Designing a minibinder against a plant trafficking protein particle complex subunit

The target is a subunit of the trafficking protein particle complex from a flowering plant. Its site is almost entirely helical, with nonpolar side chains bordered by polar and charged ones. All structures and binding outcomes here are computed, and none has been measured.

Target sequence: MAPVAPRSGDAIFANIEHVNAELFTLTYGAIVRQLLTDLEEVDEVNKQLDQMGYNIGIRLIDEFLAKSNVSSCVDFRETAEVIAKVGLKMFIGVTASVTNWNAEGTCCSIVLEDNPLVDFVELPDTYQGLHYCNILSGVIRGALDMVSMKAEVTWLRDALRGDDVFELQVKLLKQVPEEYPYKDDE

Starting binder, 65 residues: SFSNRAIFLLYLLEENKKFREKIRKKLGDERARIFFKFLKDQKDGSKDSKGIDSEEMEAFKDVLS

The predicted pose of the binder on its target:
Amino acid sequence: MAPVAPRSGDAIFANIEHVNAELFTLTYGAIVRQLLTDLEEVDEVNKQLDQMGYNIGIRLIDEFLAKSNVSSCVDFRETAEVIAKVGLKMFIGVTASVTNWNAEGTCCSIVLEDNPLVDFVELPDTYQGLHYCNILSGVIRGALDMVSMKAEVTWLRDALRGDDVFELQVKLLKQVPEEYPYKDDE
Amino acid sequence: SFSNRAIFLLYLLEENKKFREKIRKKLGDERARIFFKFLKDQKDGSKDSKGIDSEEMEAFKDVLS
Repeated sequence: MAPVAPRSGDAIFANIEHVNAELFTLTYGAIVRQLLTDLEEVDEVNKQLDQMGYNIGIRLIDEFLAKSNVSSCVDFRETAEVIAKVGLKMFIGVTASVTNWNAEGTCCSIVLEDNPLVDFVELPDTYQGLHYCNILSGVIRGALDMVSMKAEVTWLRDALRGDDVFELQVKLLKQVPEEYPYKDDE
Repeated sequence: SFSNRAIFLLYLLEENKKFREKIRKKLGDERARIFFKFLKDQKDGSKDSKGIDSEEMEAFKDVLS
């Protein structure tokens, strides 16, 4: 069918909001499917999603700071709260909270309460070991790295793997002085 | 806002050049141009973007399925 004429402003506005959310989710799913097709090992798919997320997270932190009223990210506890409660919602539409702080304030959990990434997902049994949302582990790690916080981010629970919730552990390994380039690989 | 998810989408597509080319080939050059311009306009907070009508958006979703 040929393209239709431009629509009214109200229809365009409503269409953009629903389309952006669904389009994002479908695009991510298509990328995961392509990686599963192109790569023999599920572990390599997990690695690519994490690296992809890391590269994006580094770039997103600049956009986040420009668009939010957050003045600084120098305290790990406050930074983790901001990433979970503001950042993930703002760019991905994920609603999350921070729990399970250790006594030192260097380790916590980010628990996903509303996760639109999985709205259209049914995983075949053949993909055991896949963390479909592993881009999120990378995004968190990259955002933290950009504010000089080297962190390890790992899945404690994955609802697509049979758990009751999505839960990521975030462990601060060290803070690096900003005057030196950050060169951590995970 | 709507533009924030477009930022993530643009970065996601930049990280996946082979996927981006596959989508361009499936959509055809003109629809691919419209799709990527739409995302860029959303990221930039542009102005008087005319947006994407529902039939064009359905074509994008079909290619992603």

Each step changes the binder and is compared with the baseline, the best design so far. Initially, the binder's first helix lays Phe8, Leu9 and Leu12 on the nonpolar surface, while its fourth helix reaches target Leu23, Leu26 and Arg33.

Step 1 makes Leu9Ile, Glu15Asp and Lys22Arg, and ranks far worse. No reliable pose emerges. In the baseline, Leu9 rests on target Leu23, Phe24 and Thr27, Glu15 hydrogen-bonds to target Asn55, and Lys22 only grazes the target. Earlier branching at position 9 or shorter reach at 15 could spoil the fit.

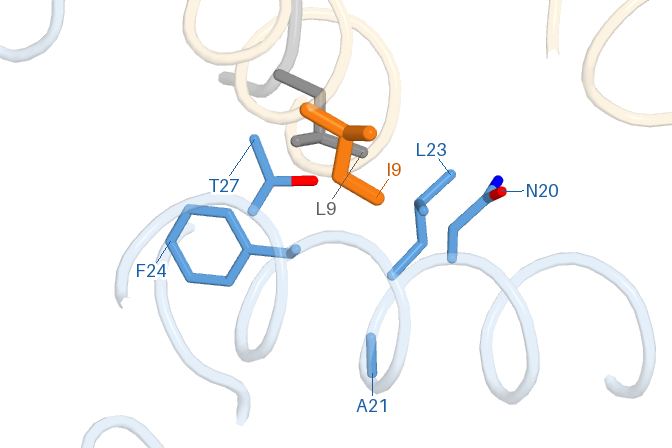
Leu9Ile near target Leu23, Phe24 and Thr27, with the old side chain gray, the new one orange and target residues blue. In every panel, a dashed line is a polar contact in that particular model; the text goes by what most predictions agree on, which may be fewer bonds.

With Tyr11Trp, Glu15Ser and Phe19Leu in step 2, predicted affinity is lower. Trp11 lacks the tyrosine's hydrogen bond to target Glu63 and its contact with Leu60. Ser15 falls short of target Asn55, and Leu19 covers less surface than phenylalanine. The lost hydrogen bonds are plausible causes.

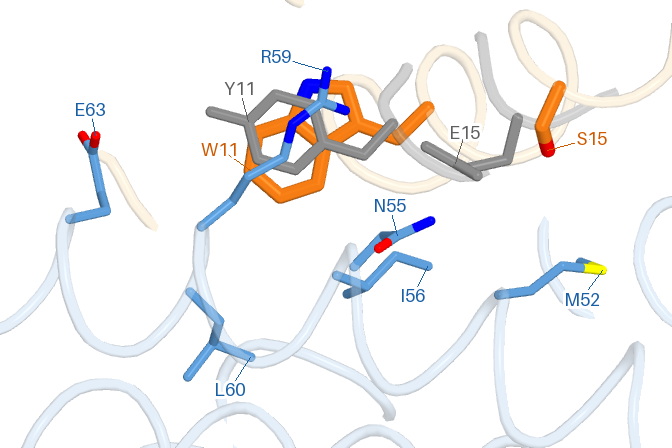
Tyr11Trp and Glu15Ser with target Met52, Asn55, Ile56, Arg59, Leu60 and Glu63.

Step 3, Ser3Arg, Leu9Lys and Phe38Lys, ranks far worse. The model cannot place the binder with confidence. Ser3 and Phe38 make only marginal contact in the baseline, so losing Leu9's nonpolar fit is one suspect, though replacing Phe38 might also disturb the binder's fold.

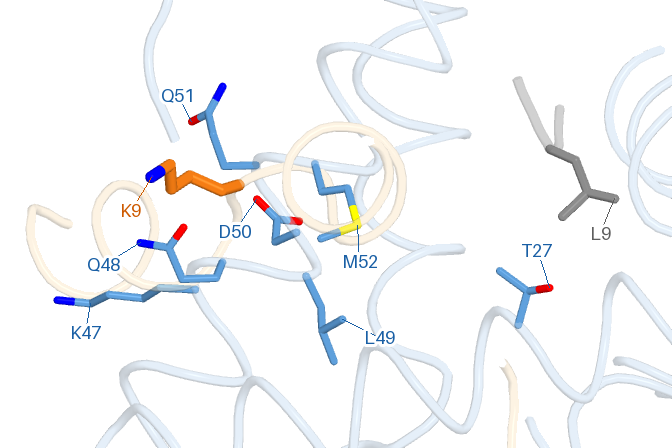
Leu9Lys laid onto the baseline pose, with target Thr27 and Lys47 through Met52.

Asn4Gln, Leu9His and Glu55Val give much lower predicted affinity in step 4. The pose is again uncertain. The changes remove Asn4, which hydrogen-bonds to target Lys67, and put a polar ring in place of Leu9. Binder Glu55 has no lasting target contact to lose.

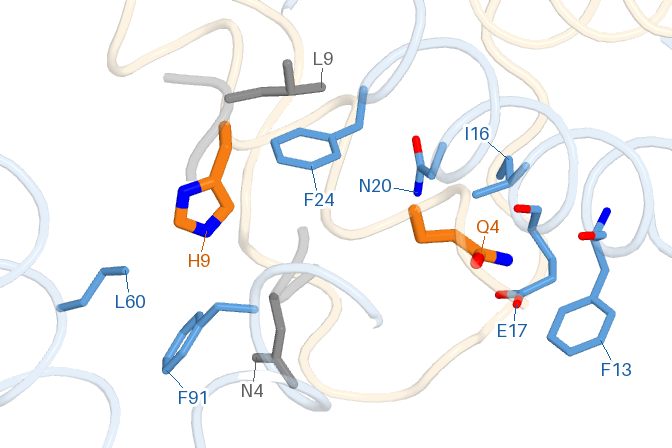
Leu9His and Asn4Gln laid onto the baseline pose, with target Ile16, Asn20, Phe24, Leu60 and Phe91.

Step 5 brings Asn4Tyr, Arg5Gln and Ile7Thr, and ranks better. Tyr4 gives up the hydrogen bond to target Lys67 but offers an aromatic ring to Met90 and Phe91. Gln5 moves from target Ala21 and Ile92 to Asn20, Thr7 withdraws from target Glu63, and binder Phe8 gains target Phe91. Better coverage of that nonpolar patch may explain the gain. All three changes enter the baseline.

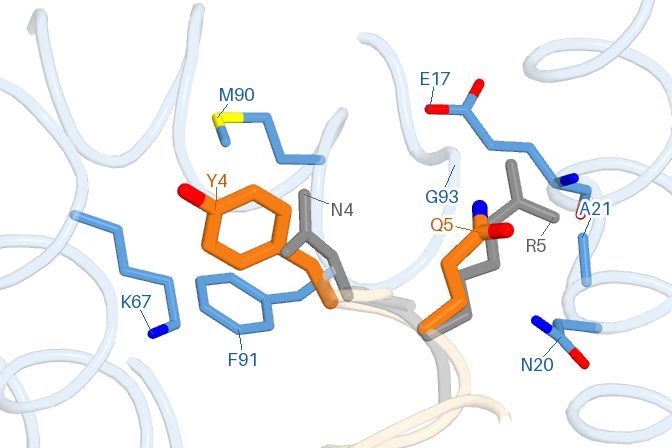
Arg5Gln and Asn4Tyr with target Asn20, Ala21, Lys67, Met90 and Phe91.

In step 6, Phe2Ile, Tyr4Arg and Lys18Glu leave predicted affinity about the same. Arg4 forms a salt bridge with target Glu63 and a backbone hydrogen bond with Met90, but sits near the like charge of Lys67. Glu18 turns a salt bridge with target Asp38 into a close pairing of negative charges, Ile2 loses contact, and binder Tyr11 loses its hydrogen bond. Gains and losses may cancel, and the baseline stays.

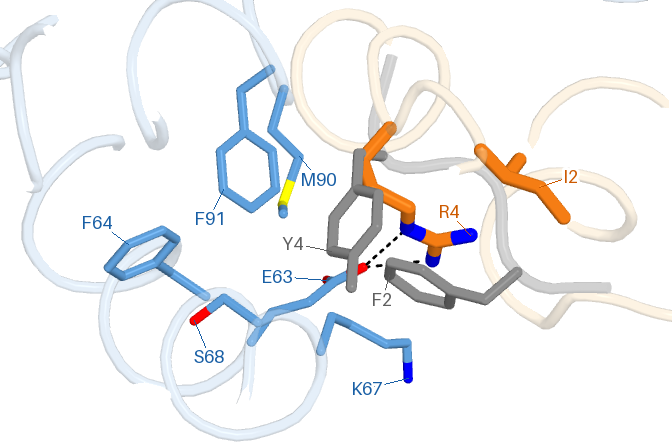
Tyr4Arg and Phe2Ile with target Glu63, Lys67, Met90 and Phe91.

Step 7 combines Phe19Leu, Ile23Phe and Glu30Asp, and predicted affinity is higher. The pose shifts. Leu19 settles against target Gln34 and Leu35, while Phe23 takes over target Thr27 and Ala30, where Ile23 had no steady contact. Binder Asp30 stays off the interface. Phe19Leu also appeared in step 2, so its value may depend on a neighboring ring filling the space it leaves. All three changes are carried forward.

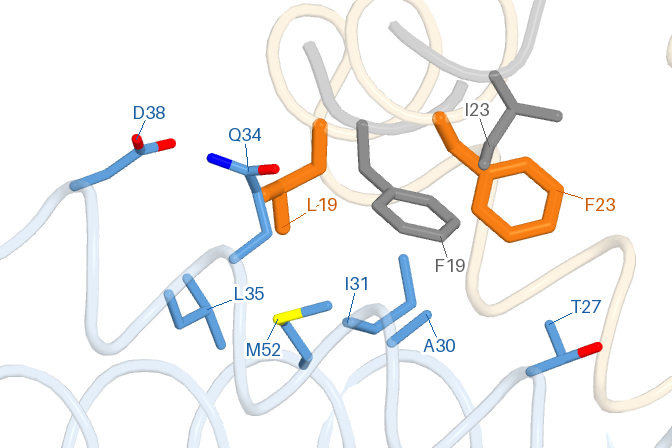
Phe19Leu and Ile23Phe with target Thr27, Ala30, Ile31, Gln34 and Leu35.

Gln5Ala, Leu9His and Leu64Ile rank far worse in step 8. No dependable pose is found. By now Gln5 touches target Phe24, Phe91 and Ile92 and hydrogen-bonds to the Ile92 backbone, which alanine's side chain cannot do. Leu9 is again replaced, as is Leu64, which lies against target Leu26. Any of these could contribute.

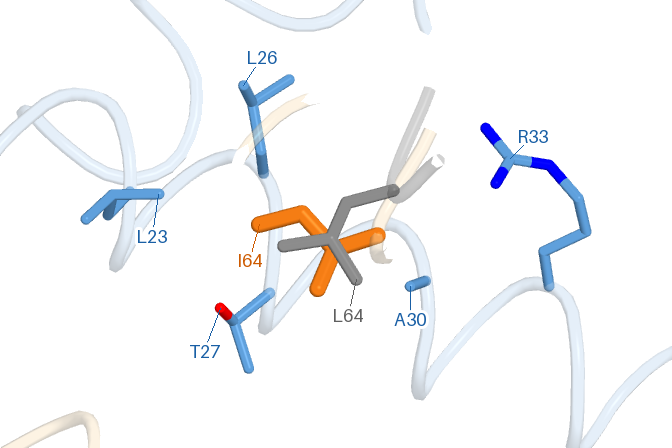
Leu64Ile with target Leu23, Leu26, Thr27, Ala30 and Arg33.

For step 9, Phe8Val, Glu15Leu and Ile52Arg, predicted affinity is much lower. The binder has no convincing placement. Phe8 fills a pocket of target Phe24, Ile56, Leu60, Ile92 and Ile135, which valine probably leaves partly empty. Leu15 also cannot reproduce the hydrogen bond to target Asn55, and Arg52 brings charge where isoleucine touches target Leu23.

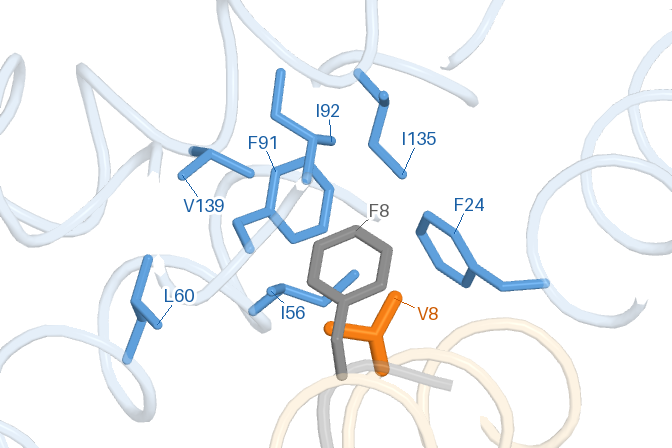
Phe8Val with target Phe24, Ile56, Leu60, Ile92 and Ile135.

Step 10, Leu13Phe and Ile52Val, ranks about level with the baseline. Phe13 keeps target Ile31 and adds Thr27, but binder Phe23 loses Thr27 and Val52 falls out of contact. The contacts seem mostly redistributed, and neither change is kept.

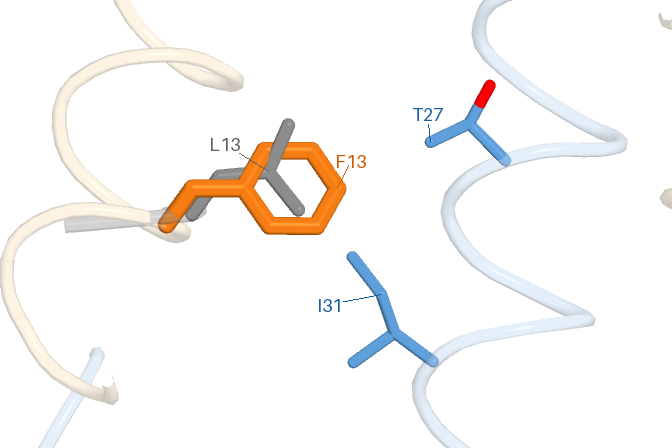
Leu13Phe with target Thr27 and Ile31.

Lys22Thr, Met57Val and Leu64Asp follow in step 11, which ranks far worse. Thr22 loses the salt bridge to target Asp38, and Val57 no longer reaches target Leu23. Asp64 lies near target Arg33 but loses both the backbone hydrogen bond to it and the contact with Leu26. A nearby opposite charge apparently does not make up for these losses.

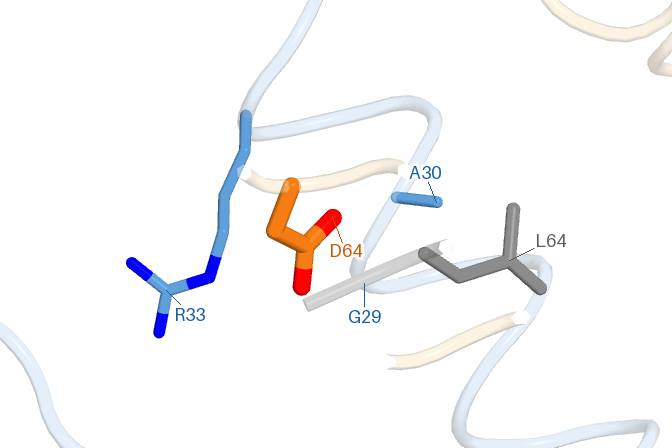
Leu64Asp with target Gly29, Ala30 and Arg33, the old binder laid onto the new pose.

Predicted affinity is much lower with step 12's Phe2His, Leu12Val and Met57Trp. His2 leaves target Asn20, and Val12 trades target Ile56 for Ile31. Trp57 adds target Glu22 and Leu26, yet binder Tyr4 and Gln5 both lose target Phe91. The new bulk or the smaller residue at 12 may unseat the first helix.

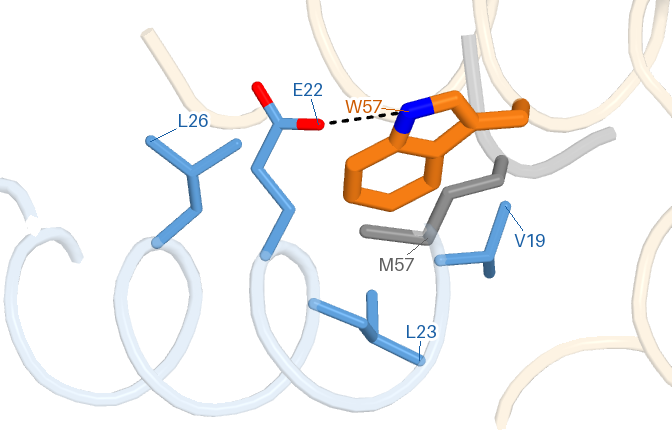
Met57Trp with target Val19, Glu22, Leu23 and Leu26.

Step 13 makes Phe2His, Leu9Trp and Leu19Trp, and ranks far worse. Trp9 touches the same target residues as leucine, and Trp19 adds target Ile31 and Met52. As in step 12, His2 is out of contact and the binder's Tyr4 and Gln5 lose target Phe91. The shared Phe2His may therefore matter as much as the large rings.

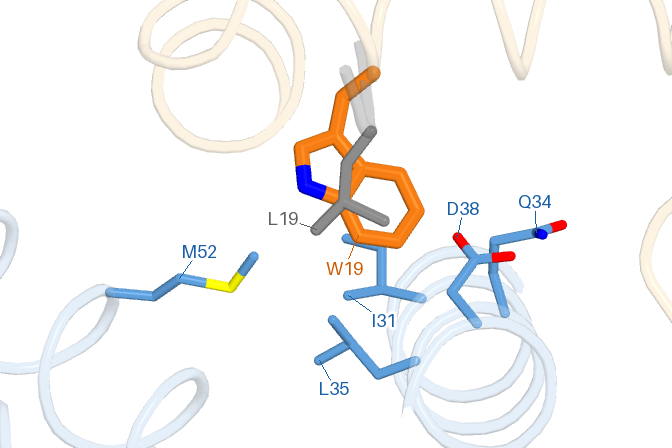
Leu19Trp with target Ile31, Gln34, Leu35, Asp38 and Met52.

Tyr11Leu and Asn16Gln, in step 14, make predicted affinity much lower. Leu11 retains target Ile56, Arg59 and Leu60 but cannot hydrogen-bond to Glu63. Gln16 reaches target Ile31 as binder Leu13 loses it, and Gln5 slips from target Phe91 and Ile92. The missing hydroxyl is a likely contributor.

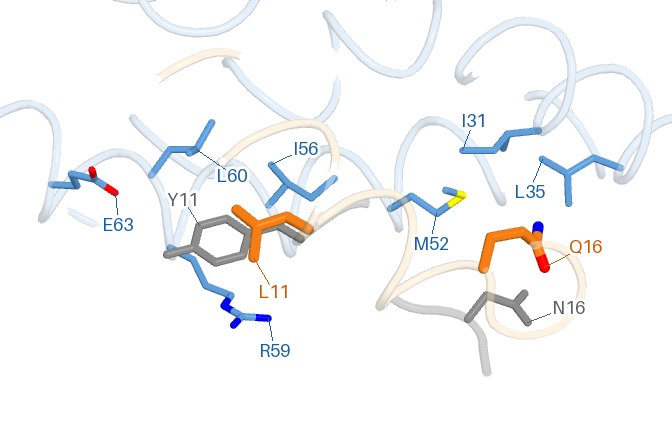
Tyr11Leu and Asn16Gln with target Ile31, Ile56, Arg59, Leu60 and Glu63.

Step 15 introduces Arg24Ile and Gly51Asp, and ranks better. Binder position 24 has no steady target contact before or after. Asp51 now touches target Ile16, and binder Ile52 gains target Val19. Replacing flexible glycine may settle this loop, but these small additions do not fully explain the result. Both changes join the baseline.

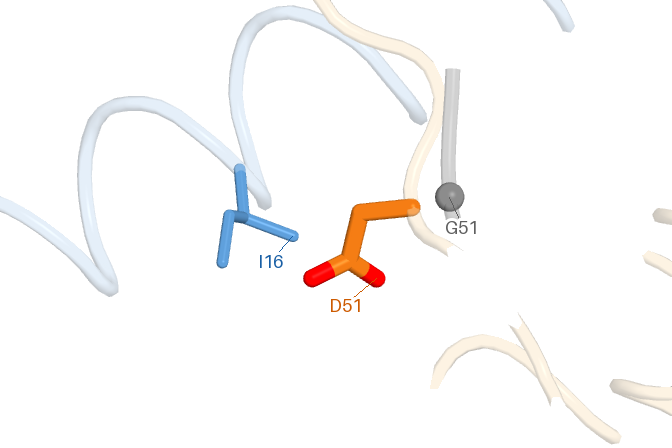
Gly51Asp with target Ile16.

With Tyr4His, Leu9Asp and Ile52Phe, step 16 has lower predicted affinity. His4 loses target Lys67, while Phe52 adds target Leu23 and a backbone hydrogen bond to Asn15. Asp9 stays against target Phe24 and Thr27 and hydrogen-bonds to the Phe24 backbone. That bond may not repay the cost of stripping water from a carboxylate.

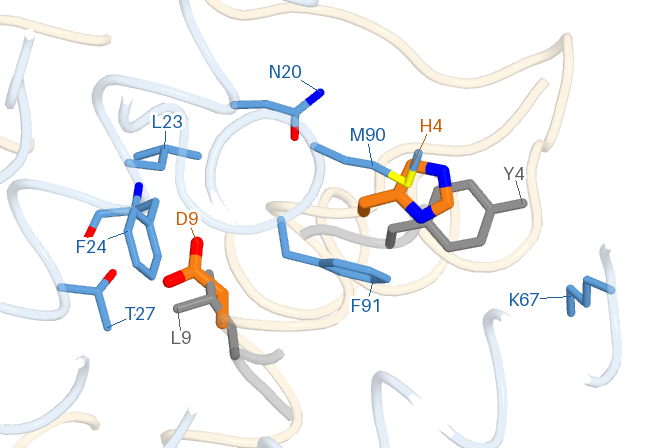
Tyr4His and Leu9Asp with target Phe24, Thr27, Lys67, Met90 and Phe91.

Step 17, Leu19Glu and Phe23Val, ranks far worse. Glu19 leaves target Gln34, Leu35 and Met52 for the nonpolar Ala30 and Ile31, a poor setting for a charge. Val23 no longer reaches target Thr27 or Ala30. The second helix thus loses much of its hydrophobic contact, which probably accounts for the drop.

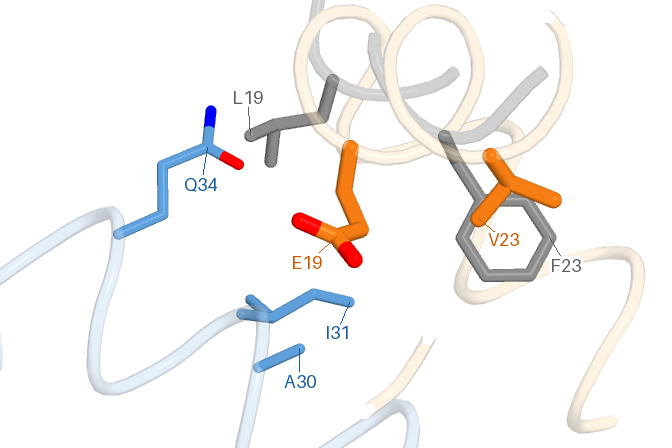
Leu19Glu and Phe23Val with target Ala30, Ile31 and Gln34, the old binder laid onto the new pose.

In step 18, Tyr11Phe and Asp51Ile yield lower predicted affinity. Phe11 keeps the ring's contacts but lacks the hydroxyl that bonds to target Glu63. Ile51 only brushes target Ile16, and binder Phe8 loses target Leu60. Every replacement of Tyr11 loses this bond and ranks lower, although none is tested alone.

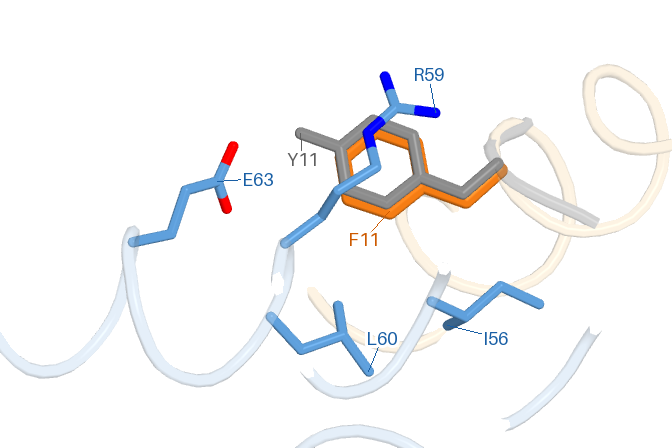
Tyr11Phe with target Ile56, Arg59, Leu60 and Glu63.

The best design is the one from step 15, carrying Asn4Tyr, Arg5Gln, Ile7Thr, Phe19Leu, Ile23Phe, Arg24Ile, Glu30Asp and Gly51Asp. It ranks far better than the start, and its interface is predicted with confidence.

Final binder: SFSYQATFLLYLLEENKKLREKFIKKLGDDRARIFFKFLKDQKDGSKDSKDIDSEEMEAFKDVLS

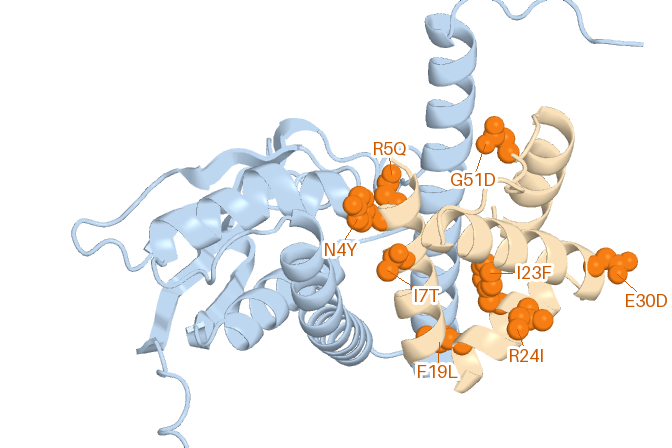
The final complex, with the target pale blue, the binder pale orange and side chains that differ from the start as orange spheres.

Because changes always come in groups, preferences at single positions are inferences. The predictions favor a first helix with a large aromatic at 8 in the pocket around target Phe24, Ile56 and Ile92, flanked by leucines at 9 and 12. Beside it, Tyr4 and Gln5 cover the patch at target Phe91. Along the polar border, the favored designs keep Tyr11 bonded to target Glu63, Glu14 paired with Arg59 and Glu15 bonded to Asn55.

On the second helix, the predictions favor Leu19 together with Phe23 over the target surface from Thr27 to Leu35, and Lys22 opposite target Asp38. Binder Asp51 and Ile52 reach target Ile16 and Val19, while the binder's Met57 and Leu64 cover target Leu23 and Leu26, with Lys61 paired to target Glu22. The predictions argue against replacing binder Leu9, shrinking Phe8 or Phe23, removing the Tyr11 hydroxyl, putting charge into nonpolar contacts, or adding tryptophan simply to touch more of the target.